A binder for this site on the Glycomyces NAD(P)H dehydrogenase (quinone) faces a mixed chemical problem: it must suit glycine-rich loops, hydrophobic patches and charges of both signs.

Target sequence: MIGITGATGGVGSGTVRHLLAAGRDDVAALARRPEAVPPAPGLEARRADYDDPASLEAAMRGLDTLVVVSSDGLAETMVRHHRNVLAAADAAGVGRIVYTGILDADPATGFYYAPGHRATEALLQDRPHCVARTSVFADFFADTWLEEAQRTGELALPLGGAGMSLIARDDVSRALAALVLAGTEGVVELTGPVDATGEAIAAAASRATGTAVRYTPVEDADYRARLKADGEPDWLIEAYASMFTSVREGRFASAPGEVEALTGTPPMTFAQYLAAR

Starting minibinder: MSWAEMTEEEQIDYIVRSFMEYMRERLAGEPDTPEVREDLEALEEAAYLMFRSNPYMSPGLRRLRLRLRRSGSSELSERLLAEAEEIVYGGF

This is the structural model for those sequences.
């Protein structure tokens, strides 16, 4: 039986969908509110609250494989949730873990989430596992920054001249289902097919809408000041700004073609993602 | 309809409806005023993004926060934001 954490989130729900579409009838959707999970033949919704260890262990009973979709929010909360999930998986006798990591797991990075992802990867080393290190999601990027840029005509971000191997969330979910079905172990990189610079992103956005969007590189300090003026909490300012520092350092540019290698179908380019959006 | 038969958009719509039912229950003492309806509409628009954009941040929460600040903070708006944050960071 295959369990999926974060099953009401985009990656989790997509992974469930791809497993059911592949003909699996032994899928468990783990969610804090199981009633929010759409019903399906071969799908069981199980209550799992990251801060209720007994609920986690109960939800993981009978699982051969658990897909751990990494949580978000405060980095300390993320690490606590991952520890609780992995401890419950051990107690329930789960045979293998597939974990959604992050492309930038470098020890020298200042990326806000990298220490928590590295800590989680370290916890996985004593059991059968796969770490799927993901690039920045195309959906997340478009929803967070591109819609405003389309209104203003300007993508004003601290990307410098660096590229991001943006990946559609559904391509992540599709690859995760393939990893589960293949029994893949070790580290894989789930990325778009190419890295895209701020200029390439703005050009793709311009073609997709017919509205001109121009990339304007801004300084890190000016970007941080803008977020502060918008009323964003300090931890979120650090998460966003440190991600763009990681981008400028080239840490989100890798594009090794592993989604295509795993699934037989190439991931969408960012331009293709926007056209399908 | 089965989850396997749903498109991604249909799955997200299902989850958003469940979330909005939950949020309306949390606000069941509020009068049906234009302000309440406007805030719930803002939340529903944001909720689609809340459930698309894992695992890093909740673009829906950011959009909701910015919109509520533009219209001026109210006690209801701040309560809506706090409830939405609890669900997103606590897992729905």
């Amino acid at each position: 039986m295959i369990g999926i954490t974060g099953a009401t989130g985009g990656v989790g729900s997509g992974t469930v969908r791809h497993l059911l579409a592949a003909g699996r009838d032994d899928v468990a959707a783990l969610a804090r509110r199981p009633e929010a999970v759409p019903p399906a033949p071969g799908l069981e919704a199980r209550r799992a609250d990251y801060d209720d260890p007994a609920s986690l262990e109960a939800a993981m009973r009978g699982l051969d494989t658990l897909v751990v979709v990494s949580s978000d929010g405060l980095a300390e909360t993320m690490v606590r949730h991952h520890r609780n999930v992995l401890a419950a998986a051990d107690a329930a006798g789960v045979g293998r873990i597939v974990y959604t990591g992050i492309l930038d797991a470098d020890p020298a990075t200042g990326f806000y989430y990298a220490p928590g992802h590295r800590a989680t990867e370290a916890l996985l080393q004593d059991r059968p596992h796969c770490v799927a290190r993901t690039s920045v999601f195309a959906d997340f990027f478009a929803d967070t920054w591109l819609e405003e840029a389309q209104r203003t005509g300007e993508l004003a971000l601290p990307l410098g001249g660096a590229g991001m191997s943006l990946i559609a969330r559904d391509d992540v979910s599709r690859a995760l289902a393939a990893l589960v079905l293949a029994g893949t172990e070790g580290v894989v990189e789930l990325t778009g097919p190419v890295d895209a610079t701020g200029e390439a992103i703005a050009a793709a956005a311009s073609r997709a809408t017919g509205t001109a969007v121009r990339y304007t590189p801004v300084e890190d300090a000016d970007y941080r000041a803008r977020l502060k003026a918008d009323g964003e909490p300090d931890w979120l300012i650090e998460a966003y700004a440190s991600m763009f520092t990681s981008v400028r350092e080239g840490r989100f540019a890798s594009a090794p073609g592993e989604v295509e290698a795993l699934t037989g179908t190439p991931p969408m380019t960012f331009a293709q993602y926007l056209a399908a959006r | 309809m089965s989850w396997a038969e749903m498109t991604e958009e249909e799955q997200i719509d299902y989850i958003v409806r469940s979330f909005m039912e939950y949020m309306r229950e949390r606000l069941a003492g509020e009068p049906d005023t234009p302000e309440v309806r406007e805030d719930l509409e803002a939340l529903e628009e944001a909720a689609y993004l809340m459930f698309r954009s894992n695992p890093y941040m909740s673009p829906g929460l950011r959009r909701l926060r910015l919109r509520l600040r533009r219209s001026g903070s109210s006690e209801l708006s701040e309560r809506l934001l706090a409830e939405a944050e609890e669900i997103v960071y606590g897992g729905f």

All structures and outcomes here come from computation, not experiment. Each candidate makes substitutions in the incumbent, the best binder so far.

## Candidate 1

Problem: P to F at position 55, R to K at 65, and G to E at 90. Binder P55 and G90 graze target D72 and R32, respectively; R65 salt-bridges target E232. How should binding compare with the incumbent's?

Solution: Likely impaired, so the incumbent stays. F55 meets target D72, F137 and F140, and E90 pairs with target R32, but K65 has no steady partner. The lost bridge may outweigh these gains.

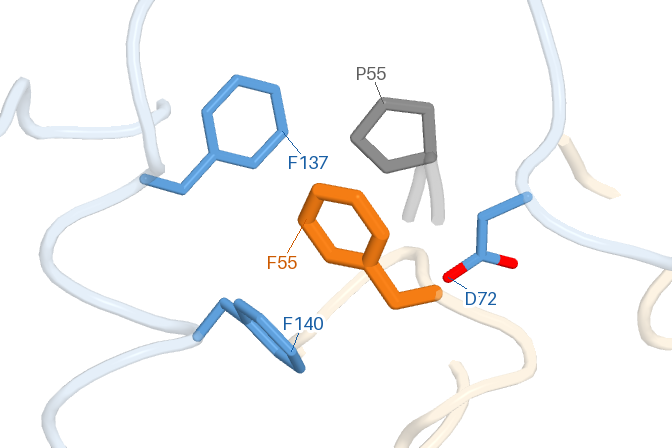
P to F at 55 near target D72, F137 and F140, old binder overlaid on the new pose (old side chain gray, new orange, target blue). Dashes in these pictures mark polar contacts in a single prediction; only those that persist from model to model count as bonds in the text.

## Candidate 2

Problem: S to T at position 2, R to E at 62, and R to P at 63. Binder S2 skims target P39 through P41; R62 bridges target D230 and E232, and R63 target E147. Which way does predicted affinity move?

Solution: Sharply downward, with no reliable pose. Reversing charge beside acids and putting proline in a helix are both plausible causes.

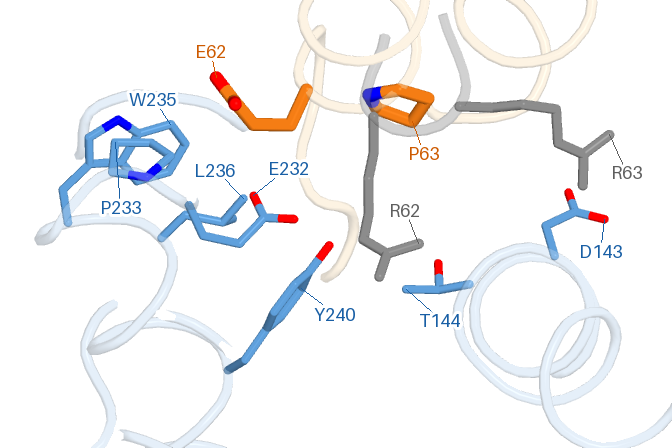
R to E at 62 and R to P at 63, near target D143 and E232.

## Candidate 3

Problem: G to P at position 91, where glycine brushes target R32. True or false: predicted binding stays about equal?

Solution: True, and the incumbent stays. P91 rests against target Y50, perhaps offsetting binder F92's lost contacts with target R33 and A36.

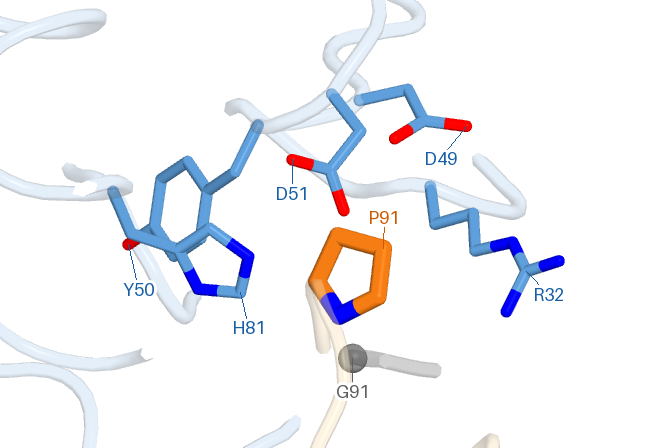
G to P at 91, near target R32 and Y50.

## Candidate 4

Problem: E to R at position 8 and Y to G at 22. Binder E8 salt-bridges target R169; Y22 lies against target R33. What is the expected binding outcome?

Solution: Likely much impaired, without a dependable pose. Charge repulsion, lost packing or a helix loosened by glycine could each contribute.

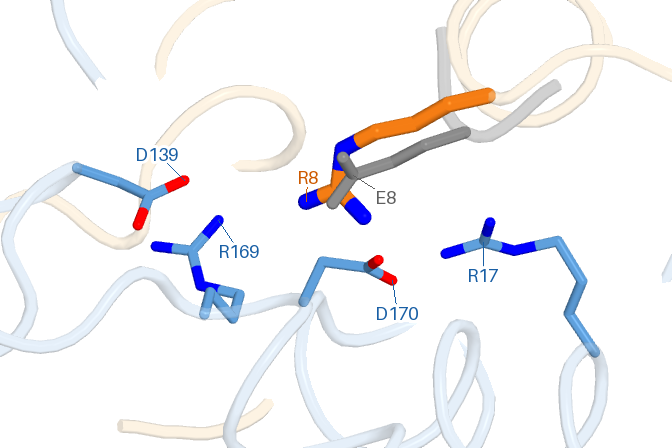
E to R at 8, near target R17 and R169.

## Candidate 5

Problem: M to Y at position 57, R to L at 65, and L to Q at 66. Binder M57 contacts target F140, L236, A239 and Y240; R65 bridges target E232; L66 touches target D230. Where does predicted affinity go?

Solution: Far downward, and no convincing pose emerges. Crowding by tyrosine or the missing positive charge may be responsible.

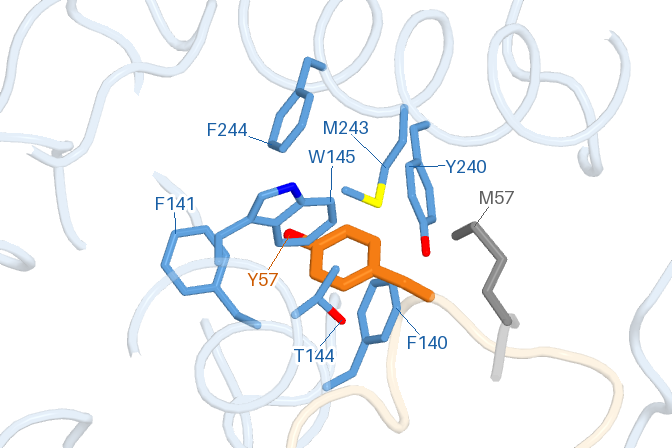
M to Y at 57, overlaid on the earlier pose near target F140 and Y240.

## Candidate 6

Problem: F to Q at position 92. The phenylalanine lies against target R33 and A36, sharing a backbone hydrogen bond with R33. True or false: predicted binding is comparable?

Solution: False; it is predicted to weaken, and the pose is uncertain. Glutamine may replace the ring's packing poorly.

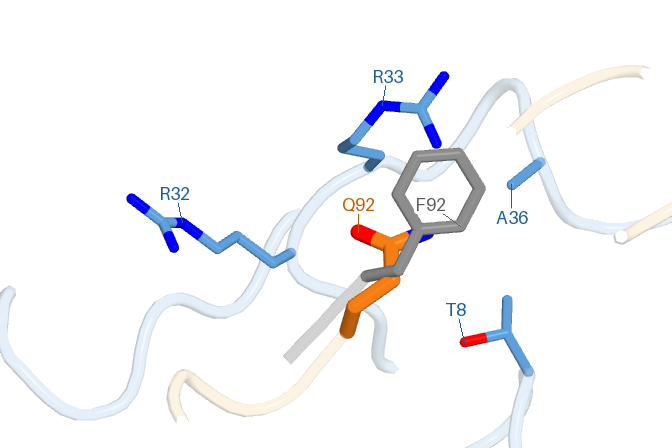
F to Q at 92, near target R33 and A36.

## Candidate 7

Problem: I to K at position 12, where isoleucine just reaches target R169. What is expected of binding?

Solution: Likely impaired. K12 finds no steady partner, binder E8 switches from target R169 to R17, and binder F92 loses contacts. The added positive charge may disturb the neighboring salt bridge.

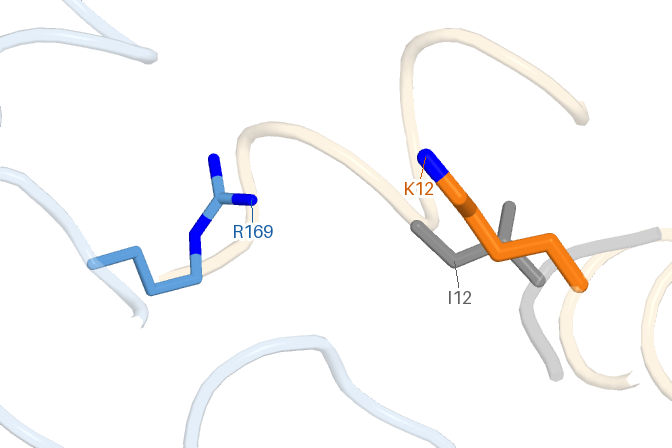
I to K at 12, beside target R169.

## Candidate 8

Problem: S to N at position 53, where serine hydrogen-bonds to target D143 from the binder's second helix. Which way does predicted affinity move?

Solution: Upward, making this the incumbent. N53 keeps that bond and adds one to the backbone of target F140, plausibly through its longer amide. Binder N54 and P55 gain packing, although M57 loses some.

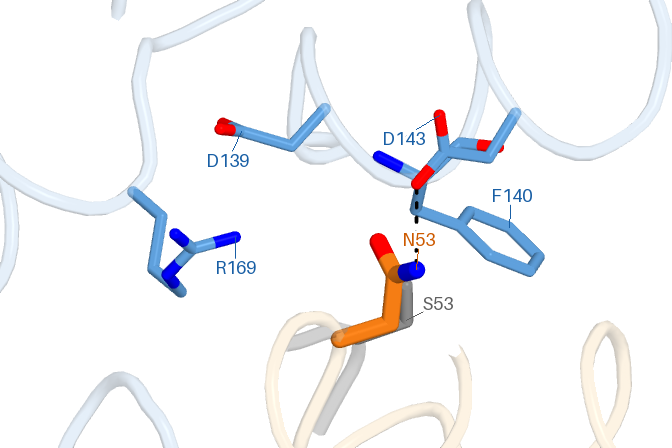
S to N at 53, near target F140 and D143.

## Candidate 9

Problem: Y to F at position 89 and F to A at 92. Binder Y89 contacts target D72 and G73; F92 contacts target R33 and A36. True or false: predicted binding matches the incumbent's?

Solution: False; modelled binding is weaker. F89 touches target G73 and W235, while A92 shifts to target A31 and Y50. Losing the terminal ring may hurt again, though the substitutions cannot be separated.

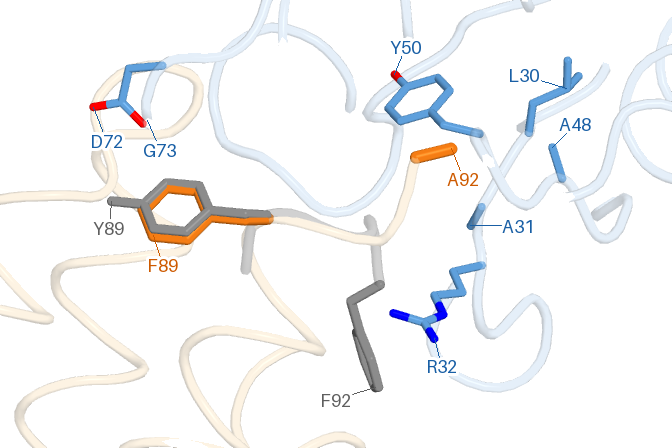
Y to F at 89 and F to A at 92 near target Y50 and G73, old binder overlaid on the new pose.

## Candidate 10

Problem: Y to K at position 56 and R to E at 62. Binder Y56 sits against target F137 and F140; R62 bridges target D230 and E232. How should binding fare?

Solution: Likely greatly impaired, with no trustworthy pose. Lysine probably suits the aromatic patch poorly, and glutamate may repel the acids.

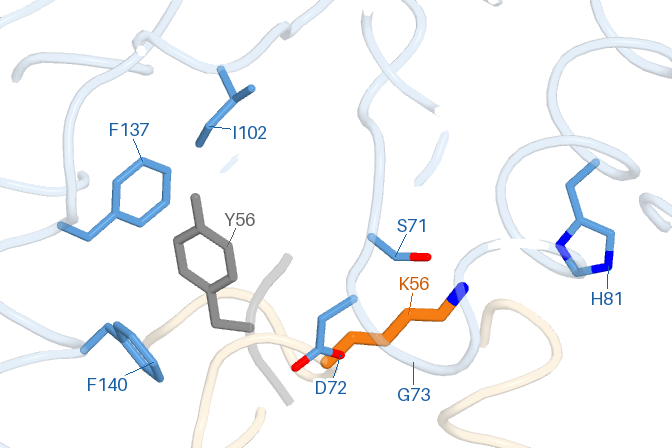
Y to K at 56, overlaid on the earlier pose near target F137 and F140.

## Candidate 11

Problem: W to F at position 3, N to Y at 54, and I to V at 87. Binder W3 nestles among target S13, V16, V37, P38 and L43; N54 touches target G9; I87 grazes target R32. Where does predicted affinity go?

Solution: Strongly upward, and all three join the incumbent. F3 occupies much the same pocket, and V87 stays peripheral. Y54 covers target G6, T8 and G9 and forms a backbone hydrogen bond with target V11. A flat ring plausibly suits this glycine-rich loop, but its contribution is not isolated.

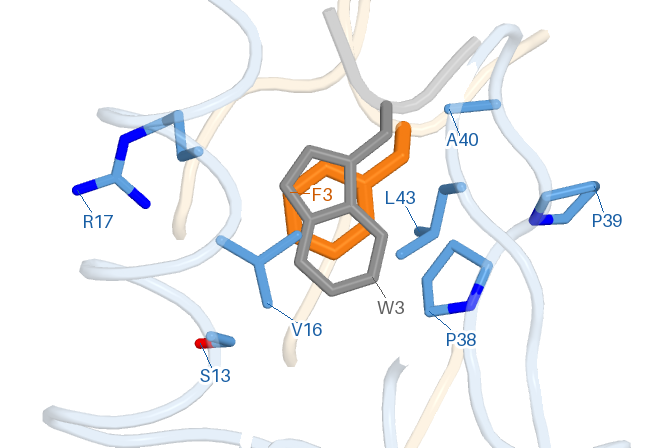
W to F at 3, among target V16, P38 and L43.

## Candidate 12

Problem: F to Y at position 3, E to G at 8, and I to L at 12. Binder F3 fills that pocket, E8 bridges target R169, and I12 lacks steady contacts. True or false: predicted binding is about unchanged?

Solution: False; it is expected to weaken. Y3 loses the backbone bond to target P39, G8 forfeits the bridge, and L12 remains unengaged. Either loss could matter.

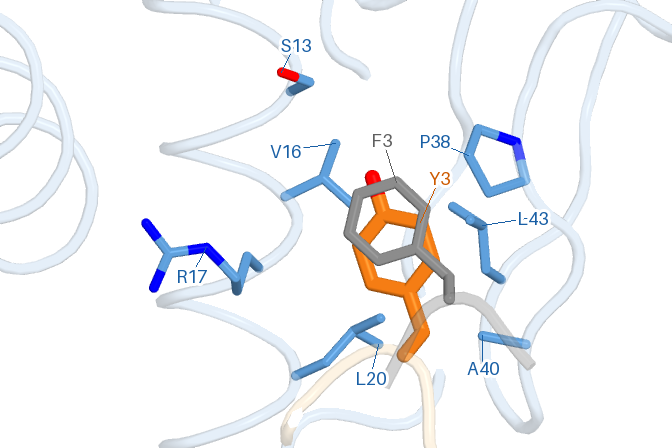
F to Y at 3, near target V16, L20 and L43.

## Candidate 13

Problem: Q to E at position 11, F to V at 51, and R to K at 62. Binder Q11 skims target S13 and R17; F51's backbone hydrogen-bonds to target G10; R62 bridges target E232 and touches L236 and Y240 nearby. What binding outcome is expected?

Solution: Likely impaired. E11 gains hydrogen bonds and a bridge to target R17, and V51 keeps its bond, but K62 retains only target E232. Smaller side chains at 51 and 62 may cost more than E11 adds.

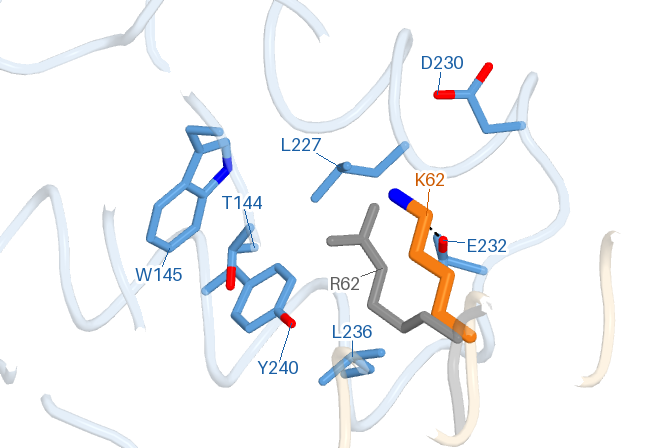
R to K at 62, near target E232, L236 and Y240.

## Candidate 14

Problem: I to A at position 15 and T to S at 33. Binder I15 touches target T8; binder T33 has no steady partner. Which way does predicted affinity move?

Solution: Upward, and both are kept. A15 still touches target T8, now joined by binder F51, while S33 stays unengaged. Alanine may allow a closer fit, though the contacts give no clear explanation.

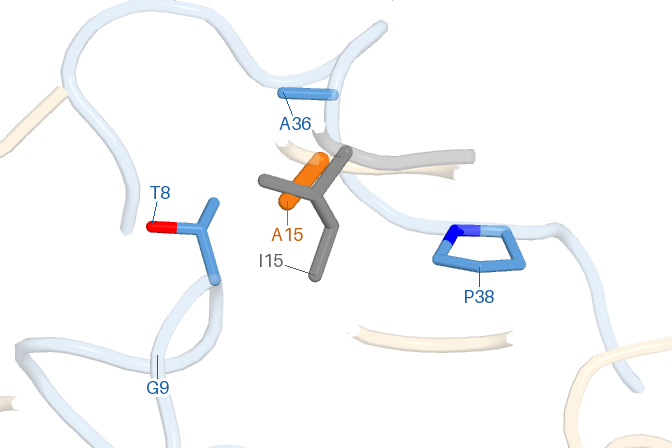
I to A at 15, near target T8 and G9.

## Candidate 15

Problem: Y to F at position 56, where tyrosine contacts target D72, F137 and F140. True or false: predicted binding is about equal?

Solution: False; modelled binding is far weaker. F56 keeps both aromatic partners but loses target D72, and binder Y54 and Y89 lose hydrogen bonds to target V11 and G73. The hydroxyl may help organize this region.

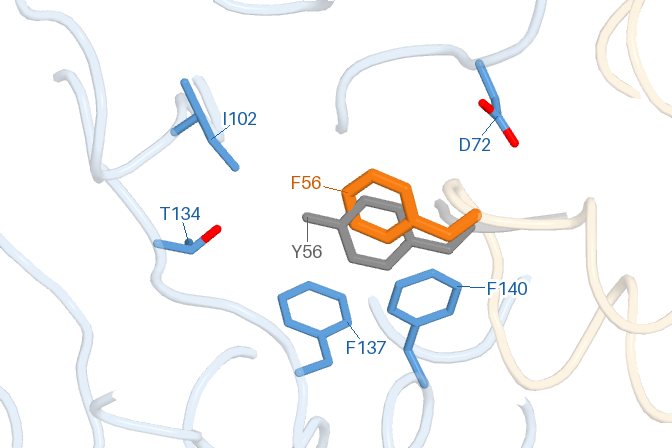
Y to F at 56, near target D72, F137 and F140.

## What the target wants

Candidate 14 is best overall, with far better predicted binding than the start. It carries F3, A15, S33, N53, Y54 and V87.

Final sequence: MSFAEMTEEEQIDYAVRSFMEYMRERLAGEPDSPEVREDLEALEEAAYLMFRNYPYMSPGLRRLRLRLRRSGSSELSERLLAEAEEVVYGGF

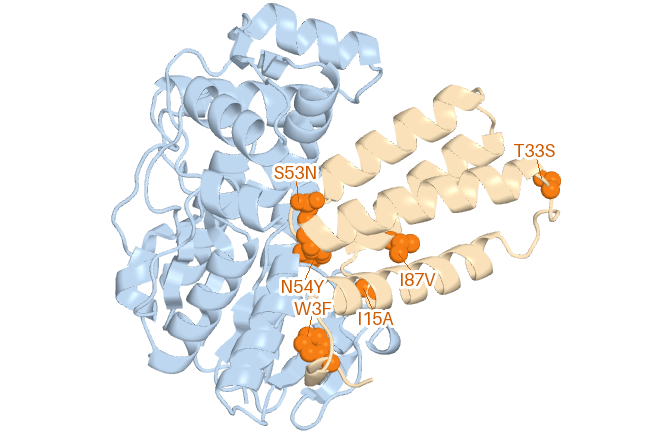
The final complex, with target pale blue, binder pale orange and substituted side chains as orange spheres.

The clearest predictions favor an amide at binder position 53 to reach target F140 and D143, tyrosine at 56 beside target D72 and the aromatic patch, and phenylalanine at 92. Grouped substitutions suggest, less firmly, phenylalanine in the pocket at 3, tyrosine over the glycine-rich loop at 54, and a small residue at 15.

The predictions also favor complementary charges: binder E8 facing target R169, and binder arginines 62, 63 and 65 facing target E232 and E147. They argue against reversing charge at 8 or 62, adding lysine at 12, or removing the hydroxyl at 56, however conservative that looks.